A minibinder against an ArsR family regulator

The target was an ArsR family transcriptional regulator from Thermoproteota, possibly a single domain of the protein, and the binder was a helical miniprotein of 70 residues.

Target sequence: MYVAGEEFIEKVASALASLTRLRILGLIFKEDVGIEDLAEKLNQSKANISTHVRRLEEANIVRAVYMPGHRGIKKLAKPMVKEIKILLSELAEEVEERMREAPLPPEENIQE

Starting binder: SEADRRYNEAEAAVDRGPNAIQRRRARELGRKPGDLKWEDFTPEQQQRVIALFDALDDRAEELVAEEERQ

This is the structural model for those sequences.
Amino acid sequence: MYVAGEEFIEKVASALASLTRLRILGLIFKEDVGIEDLAEKLNQSKANISTHVRRLEEANIVRAVYMPGHRGIKKLAKPMVKEIKILLSELAEEVEERMREAPLPPEENIQE
Amino acid sequence: SEADRRYNEAEAAVDRGPNAIQRRRARELGRKPGDLKWEDFTPEQQQRVIALFDALDDRAEELVAEEERQ
Repeated sequence: MYVAGEEFIEKVASALASLTRLRILGLIFKEDVGIEDLAEKLNQSKANISTHVRRLEEANIVRAVYMPGHRGIKKLAKPMVKEIKILLSELAEEVEERMREAPLPPEENIQE
Repeated sequence: SEADRRYNEAEAAVDRGPNAIQRRRARELGRKPGDLKWEDFTPEQQQRVIALFDALDDRAEELVAEEERQ
């Protein structure tokens, strides 16, 4: 997956900036697992896992798969991509327009 | 945890919808519910199942946000 532009880079980077979400990704590359299994394996609530998976879906890193079975229909998360390539140099092409359209607020200087 | 209990309640309510759709489709095709594949459902049934799971995901986000405020 090629990722370019401020908004898309921020969305994808934010989706990956969680140890829980990285472990979810590792598990779904290995086996077919649902929310219940992920919650158990990661010692997290089902609600937390569902929210994490949604963050990954919104970033186009995983997709939903619906599997009918004996206990009903299950929703699973599957990887959409194996590799992410972030194209940093293309930021230079639009940076001046972005600064005019959406100036950043001044940051306070905090020593740390 | 309380978040798990409330999620399980929402999940049980949602499960009745998709499971009912699965059973109905099985009867329409003369098959067992567990033998169906996703492709066996009509586009309308697929969209209804997706919408029900989206509602459950919405509920999960509400529960997480509520817990973080406490």

The site had two parts. A helical face of the target presented Lys46, Ala47, Ser50, Arg54 and Arg55, while adjoining strands offered Tyr66, Pro68, Ile73 and Lys75. All structures and binding changes described here came from computer modelling, not from experiment. Each step was compared with the template, the best design up to that point.

The first step combined Phe53→Val and Val64→Ser in the binder's second helix. Phe53 had rested against target Tyr66, Ile73 and Lys75, and Val64 against Ala47 and Asn48. Predicted affinity fell, and the pair was dropped. Ser64 hydrogen-bonded to Asn48, but Val53 no longer reached Ile73, and binder Glu11, Pro18 and Asn19 lost contacts too. Poorer coverage of the strands was a plausible cause, though the replacements were not separated.

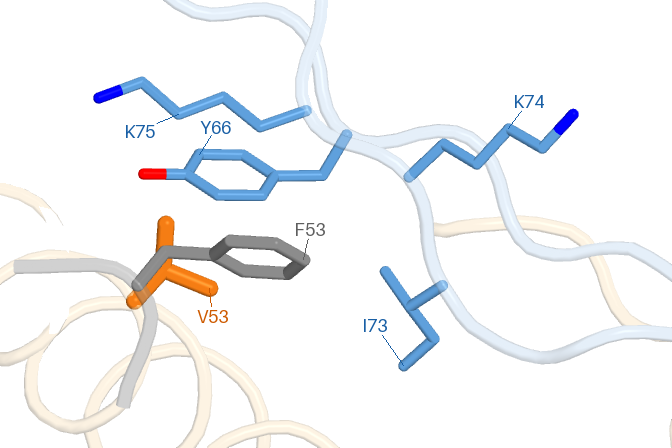
Phe53→Val beside target Tyr66, Ile73, Lys74 and Lys75, with the old side chain in gray, the new one in orange and target residues in blue. In every panel, a dashed line is a polar contact in that particular model; only those that persist from model to model count as bonds in the text.

Asn8→Glu, in the first helix, replaced a hydrogen-bonding partner of target Lys46. It was predicted to be neutral and was not kept. Glu8 hardly met the lysine, so its charge yielded no salt bridge.

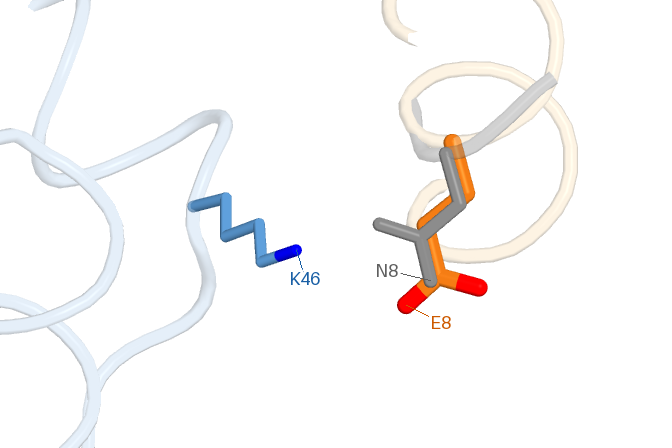
Asn8→Glu near target Lys46.

Next came Phe41→Ile, in the binder's loop, with Asp58→Asn in the second helix. Phe41 had covered target Pro68 and Ile73, and Asp58 had formed a salt bridge with Arg54. Predicted affinity held steady, and the template stood. Ile41 only grazed its neighbors, but binder Trp38 reached Ile73 and Asn58 hydrogen-bonded to Arg54, perhaps compensating.

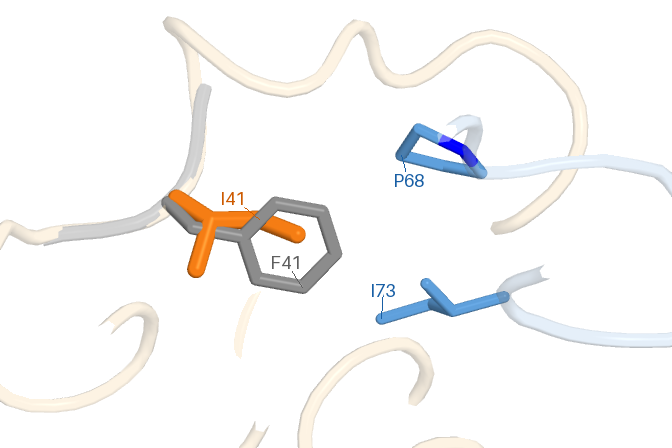
Phe41→Ile with target Pro68 and Ile73.

Val49→Ala and Glu61→Asn both lay in the second helix. Val49 had touched target Ile73, while Glu61 had paired with Arg54 and Arg55, close to the like charge of Glu58. The predicted effect was negative, and both were discarded. Ala49 still met Ile73, although nearby contacts rearranged, and Asn61 gave up the salt bridges for faint contact with Thr51 and Arg54. Either change could have been responsible.

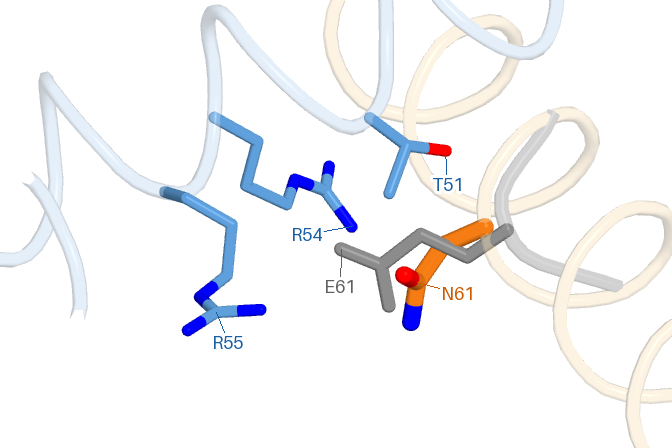
Glu61→Asn near target Thr51, Arg54 and Arg55.

Phe53→Arg then altered only the ring lying on target Tyr66, Ile73 and Lys75. This was predicted to be strongly deleterious and was rejected. Arg53 kept Tyr66 and hydrogen-bonded to the Ile73 backbone, but lost the packing against Ile73 and Lys75. As with valine, the patch was less well covered, and a positive charge near Lys75 probably added to the cost.

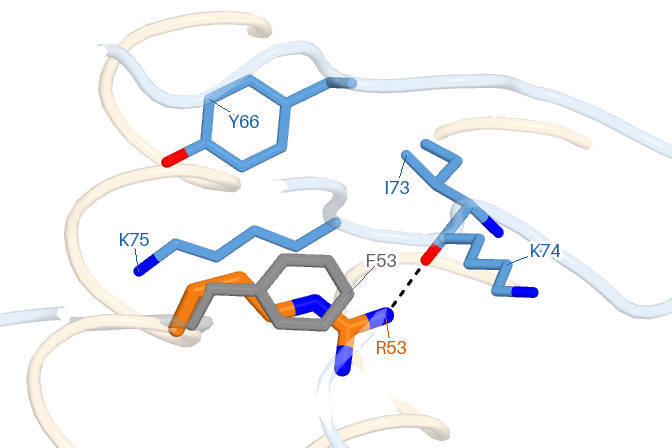
Phe53→Arg among target Tyr66, Ile73, Lys74 and Lys75.

Tyr7→Met exchanged a first-helix ring that leaned on target Lys46 and Ala47. The predicted effect was negligible, so tyrosine stayed. Met7 retained only Ala47, suggesting that a long, flexible nonpolar chain could suffice here.

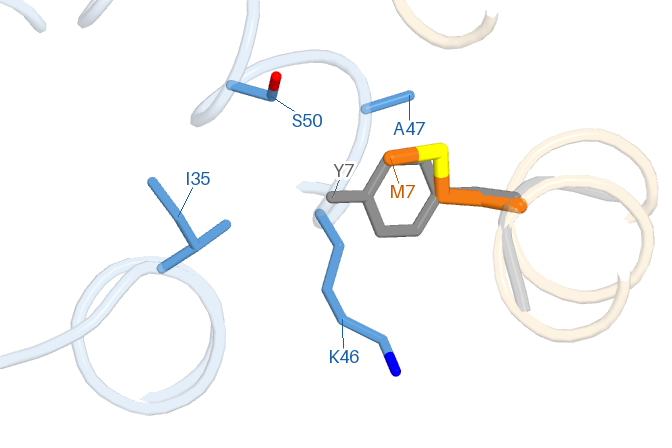
Tyr7→Met with target Ile35, Lys46, Ala47 and Ser50.

Ile50→Val trimmed a second-helix side chain in contact with target Tyr66. Predicted binding was essentially unchanged, as was the template. Valine still reached the ring, so the extra carbon apparently mattered little.

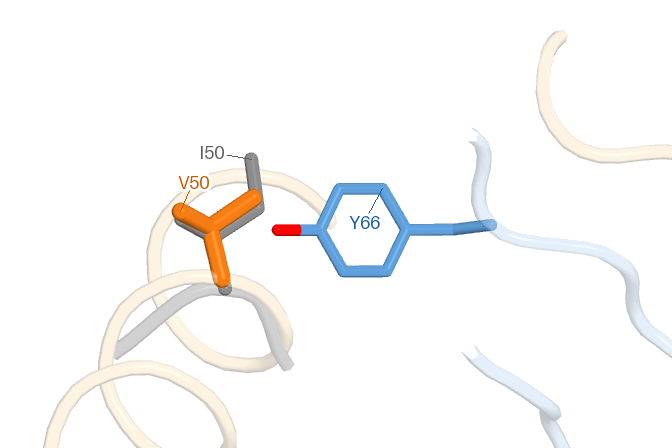
Ile50→Val beside target Tyr66.

Asp54→Glu lengthened a second-helix residue whose backbone hydrogen-bonded to target Arg54. It too was computed to be neutral and was set aside. The bond persisted, as might be expected of a main-chain contact.

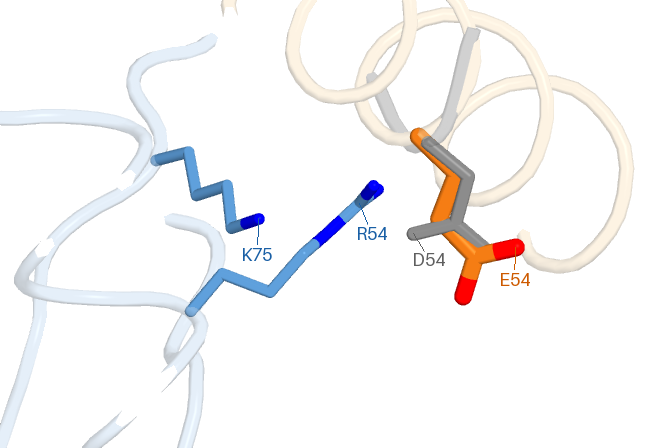
Asp54→Glu near target Arg54 and Lys75.

Lys37→Glu, at a loop position that only brushed target Pro68, was paired with Glu61→Thr, at the partner of Arg54 and Arg55. Predicted affinity barely moved, and neither was adopted. Glu37 remained peripheral, Thr61 hydrogen-bonded to Arg54, and binder Val64 gained contact with Thr51. The salt bridges thus seemed dispensable in this combination, where a polar link to Arg54 survived.

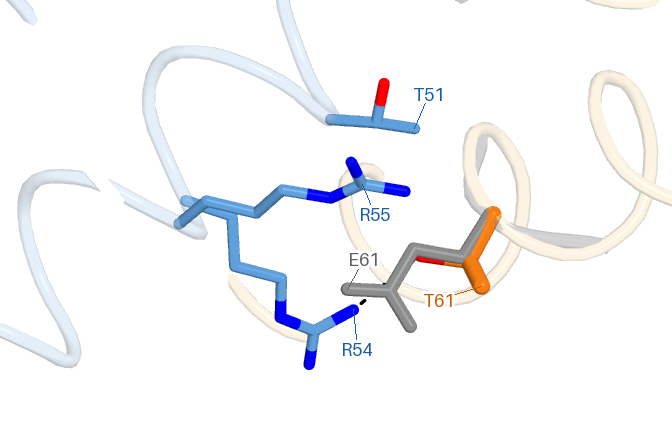
Glu61→Thr near target Thr51, Arg54 and Arg55.

Glu11→Tyr changed the first-helix residue that formed a salt bridge with target Lys46. The replacement was predicted to be neutral and was not retained. Tyr11 merely skimmed Glu36 and Lys46, implying that the ion pair had contributed little, as is common for exposed charges.

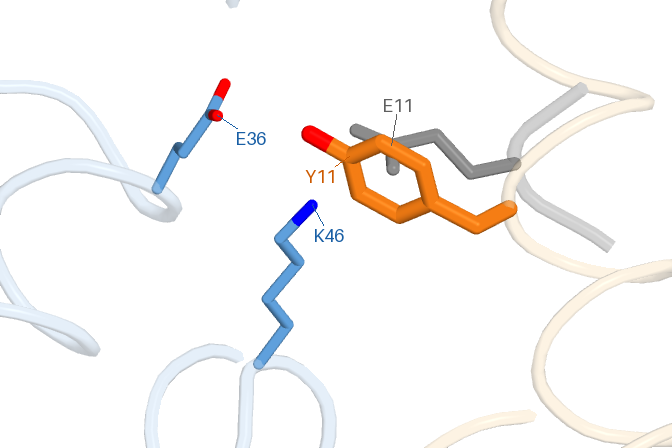
Glu11→Tyr near target Glu36 and Lys46.

Asp4→Ser shortened a residue near the binder's amino terminus that lay against target Ser45. Predicted affinity rose, and this design became the template. Ser4 scarcely touched Ser45, and binder Asn19 lost its hydrogen bond to the Ile73 backbone, so the contacts did not explain the gain.

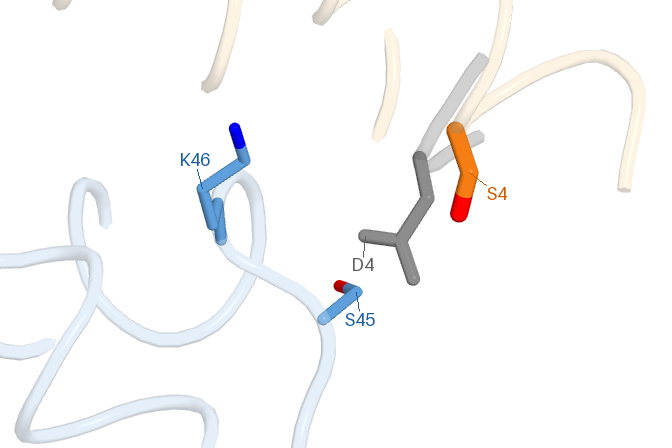
Asp4→Ser beside target Ser45 and Lys46.

Tyr7→Phe and Phe41→Ser followed, at the rings contacting target Lys46 and Ala47, and Pro68 and Ile73, respectively. Together they were predicted to weaken binding greatly and were dropped. Phe7 preserved the tyrosine's contacts, whereas Ser41 had no lasting contact, although binder Trp38 picked up Pro68. Since isoleucine had been tolerated at 41, loss of nonpolar bulk there was the likelier cause, but it was not isolated.

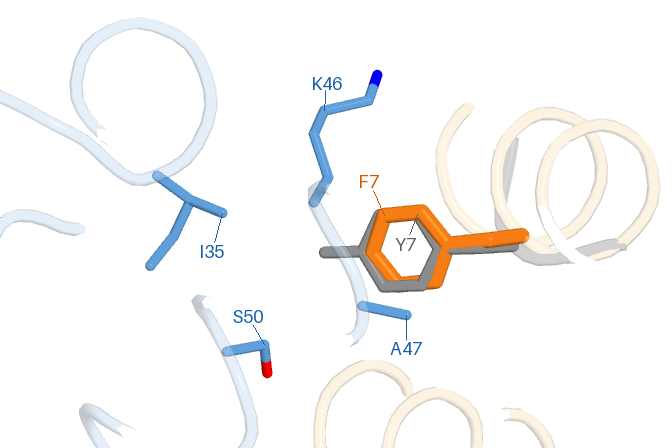
Tyr7→Phe with target Ile35, Lys46, Ala47 and Ser50.

Ala3→Met enlarged a first-helix residue that had made no consistent contact with the target. The predicted effect was positive, and methionine joined Ser4 in the template. Met3 reached target Ala47, probably extending the nonpolar cover already provided by binder Tyr7, Ala60 and Val64.

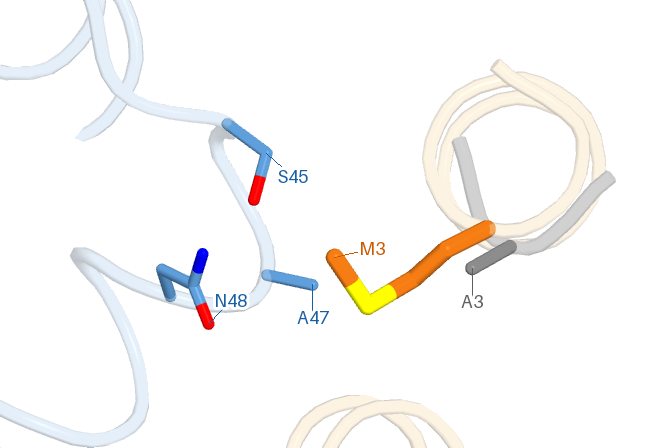
Ala3→Met near target Ser45, Ala47 and Asn48.

Asp57→Asn and Glu61→Ile removed two acids from the second helix. Asp57 had hydrogen-bonded to target Ser50 and paired with Lys75, near the like-charged Glu57; Glu61 had bridged Arg54 and Arg55. The combination was computed to be unfavorable and was rejected. Asn57 still bonded to Ser50 and now lay against Arg54, but both residues' salt bridges vanished, as did the backbone bond from binder Asp54. Ile61, unlike threonine, could offer Arg54 no side-chain hydrogen bond. The basic surface was probably left short of partners.

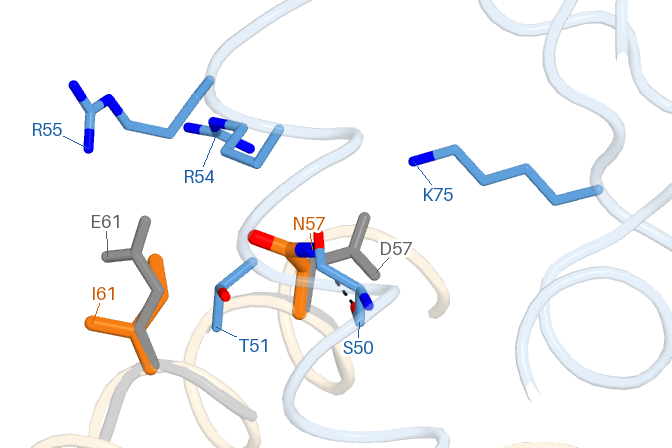
Asp57→Asn and Glu61→Ile with target Ser50, Thr51, Arg54, Arg55 and Lys75.

Glu11→Gln and Pro18→Leu, both in the first helix, replaced the salt bridge partner of target Lys46 and a residue resting on Ile73. The pair was predicted to be beneficial and entered the template. Gln11 hydrogen-bonded to Lys46, Leu18 made only glancing contact with Ile73, and binder Phe53 extended its packing to Lys74. Better seating of that ring may have helped, but neither replacement could be credited alone.

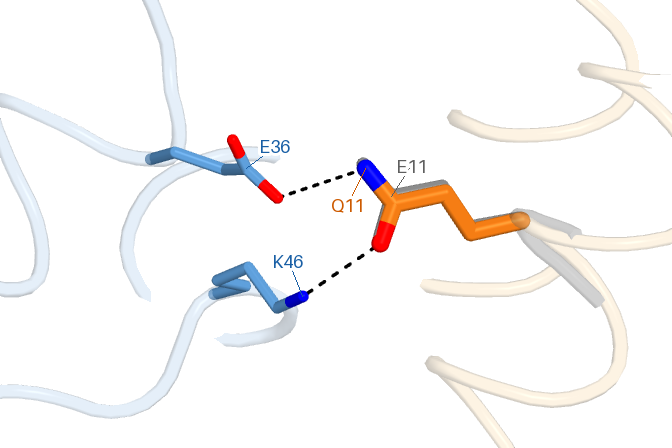
Glu11→Gln near target Glu36 and Lys46.

Tyr7→Ile revisited the ring on target Lys46 and Ala47. Predicted affinity declined, and tyrosine was kept. Ile7 hardly reached Ala47, binder Met3 lost that residue, and Asn8 and Gln11 lost their bonds to Lys46. A short, branched side chain apparently seated this helix less well than tyrosine, or than methionine had in an earlier template.

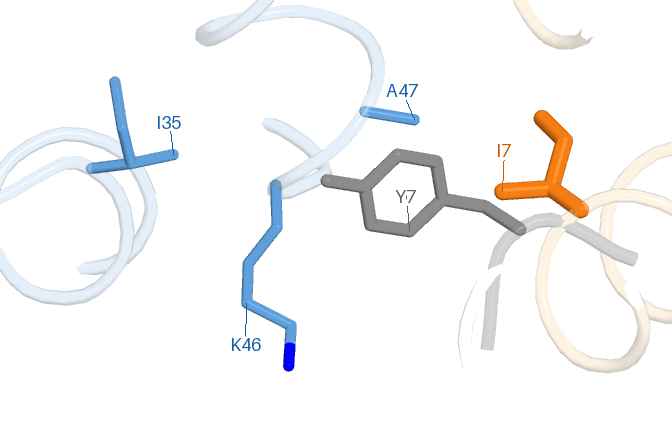
Tyr7→Ile with target Ile35, Lys46 and Ala47.

The best design therefore carried Ala3→Met, Asp4→Ser, Glu11→Gln and Pro18→Leu. It was predicted to bind far better than the starting design, and its interface was modelled with confidence.

Final binder: SEMSRRYNEAQAAVDRGLNAIQRRRARELGRKPGDLKWEDFTPEQQQRVIALFDALDDRAEELVAEEERQ

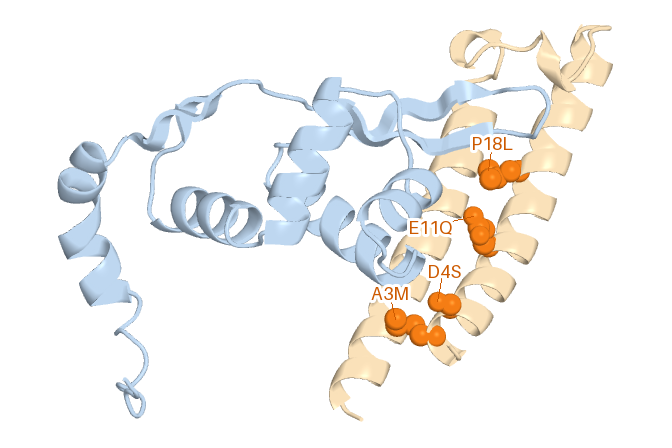
The final complex, with the target in pale blue, the binder in pale orange and the side chains that differ from the start as orange spheres.

Overall, the predictions favored nonpolar cover of two target patches. The strand surface of Tyr66, Pro68 and Ile73 was best served by phenylalanine at binder position 53 and a sizeable hydrophobe at 41, supported by Trp38, Val49 and isoleucine or valine at 50. Target Ala47 suited methionine at 3 and a far-reaching side chain such as tyrosine at 7, with serine preferred to aspartate at 4. Among the polar contacts, neutral amides at binder positions 8 and 11 sufficed for target Lys46, while Arg54, Arg55 and Lys75 were well matched by acids at 57, 58 and 61, with some room for hydrogen-bonding substitutes at 58 and 61. The predictions argued against arginine at 53 and isoleucine at 7 and, less certainly because those replacements came in pairs, against small residues at 41 or 53 and removing the acids at 57 and 61 together.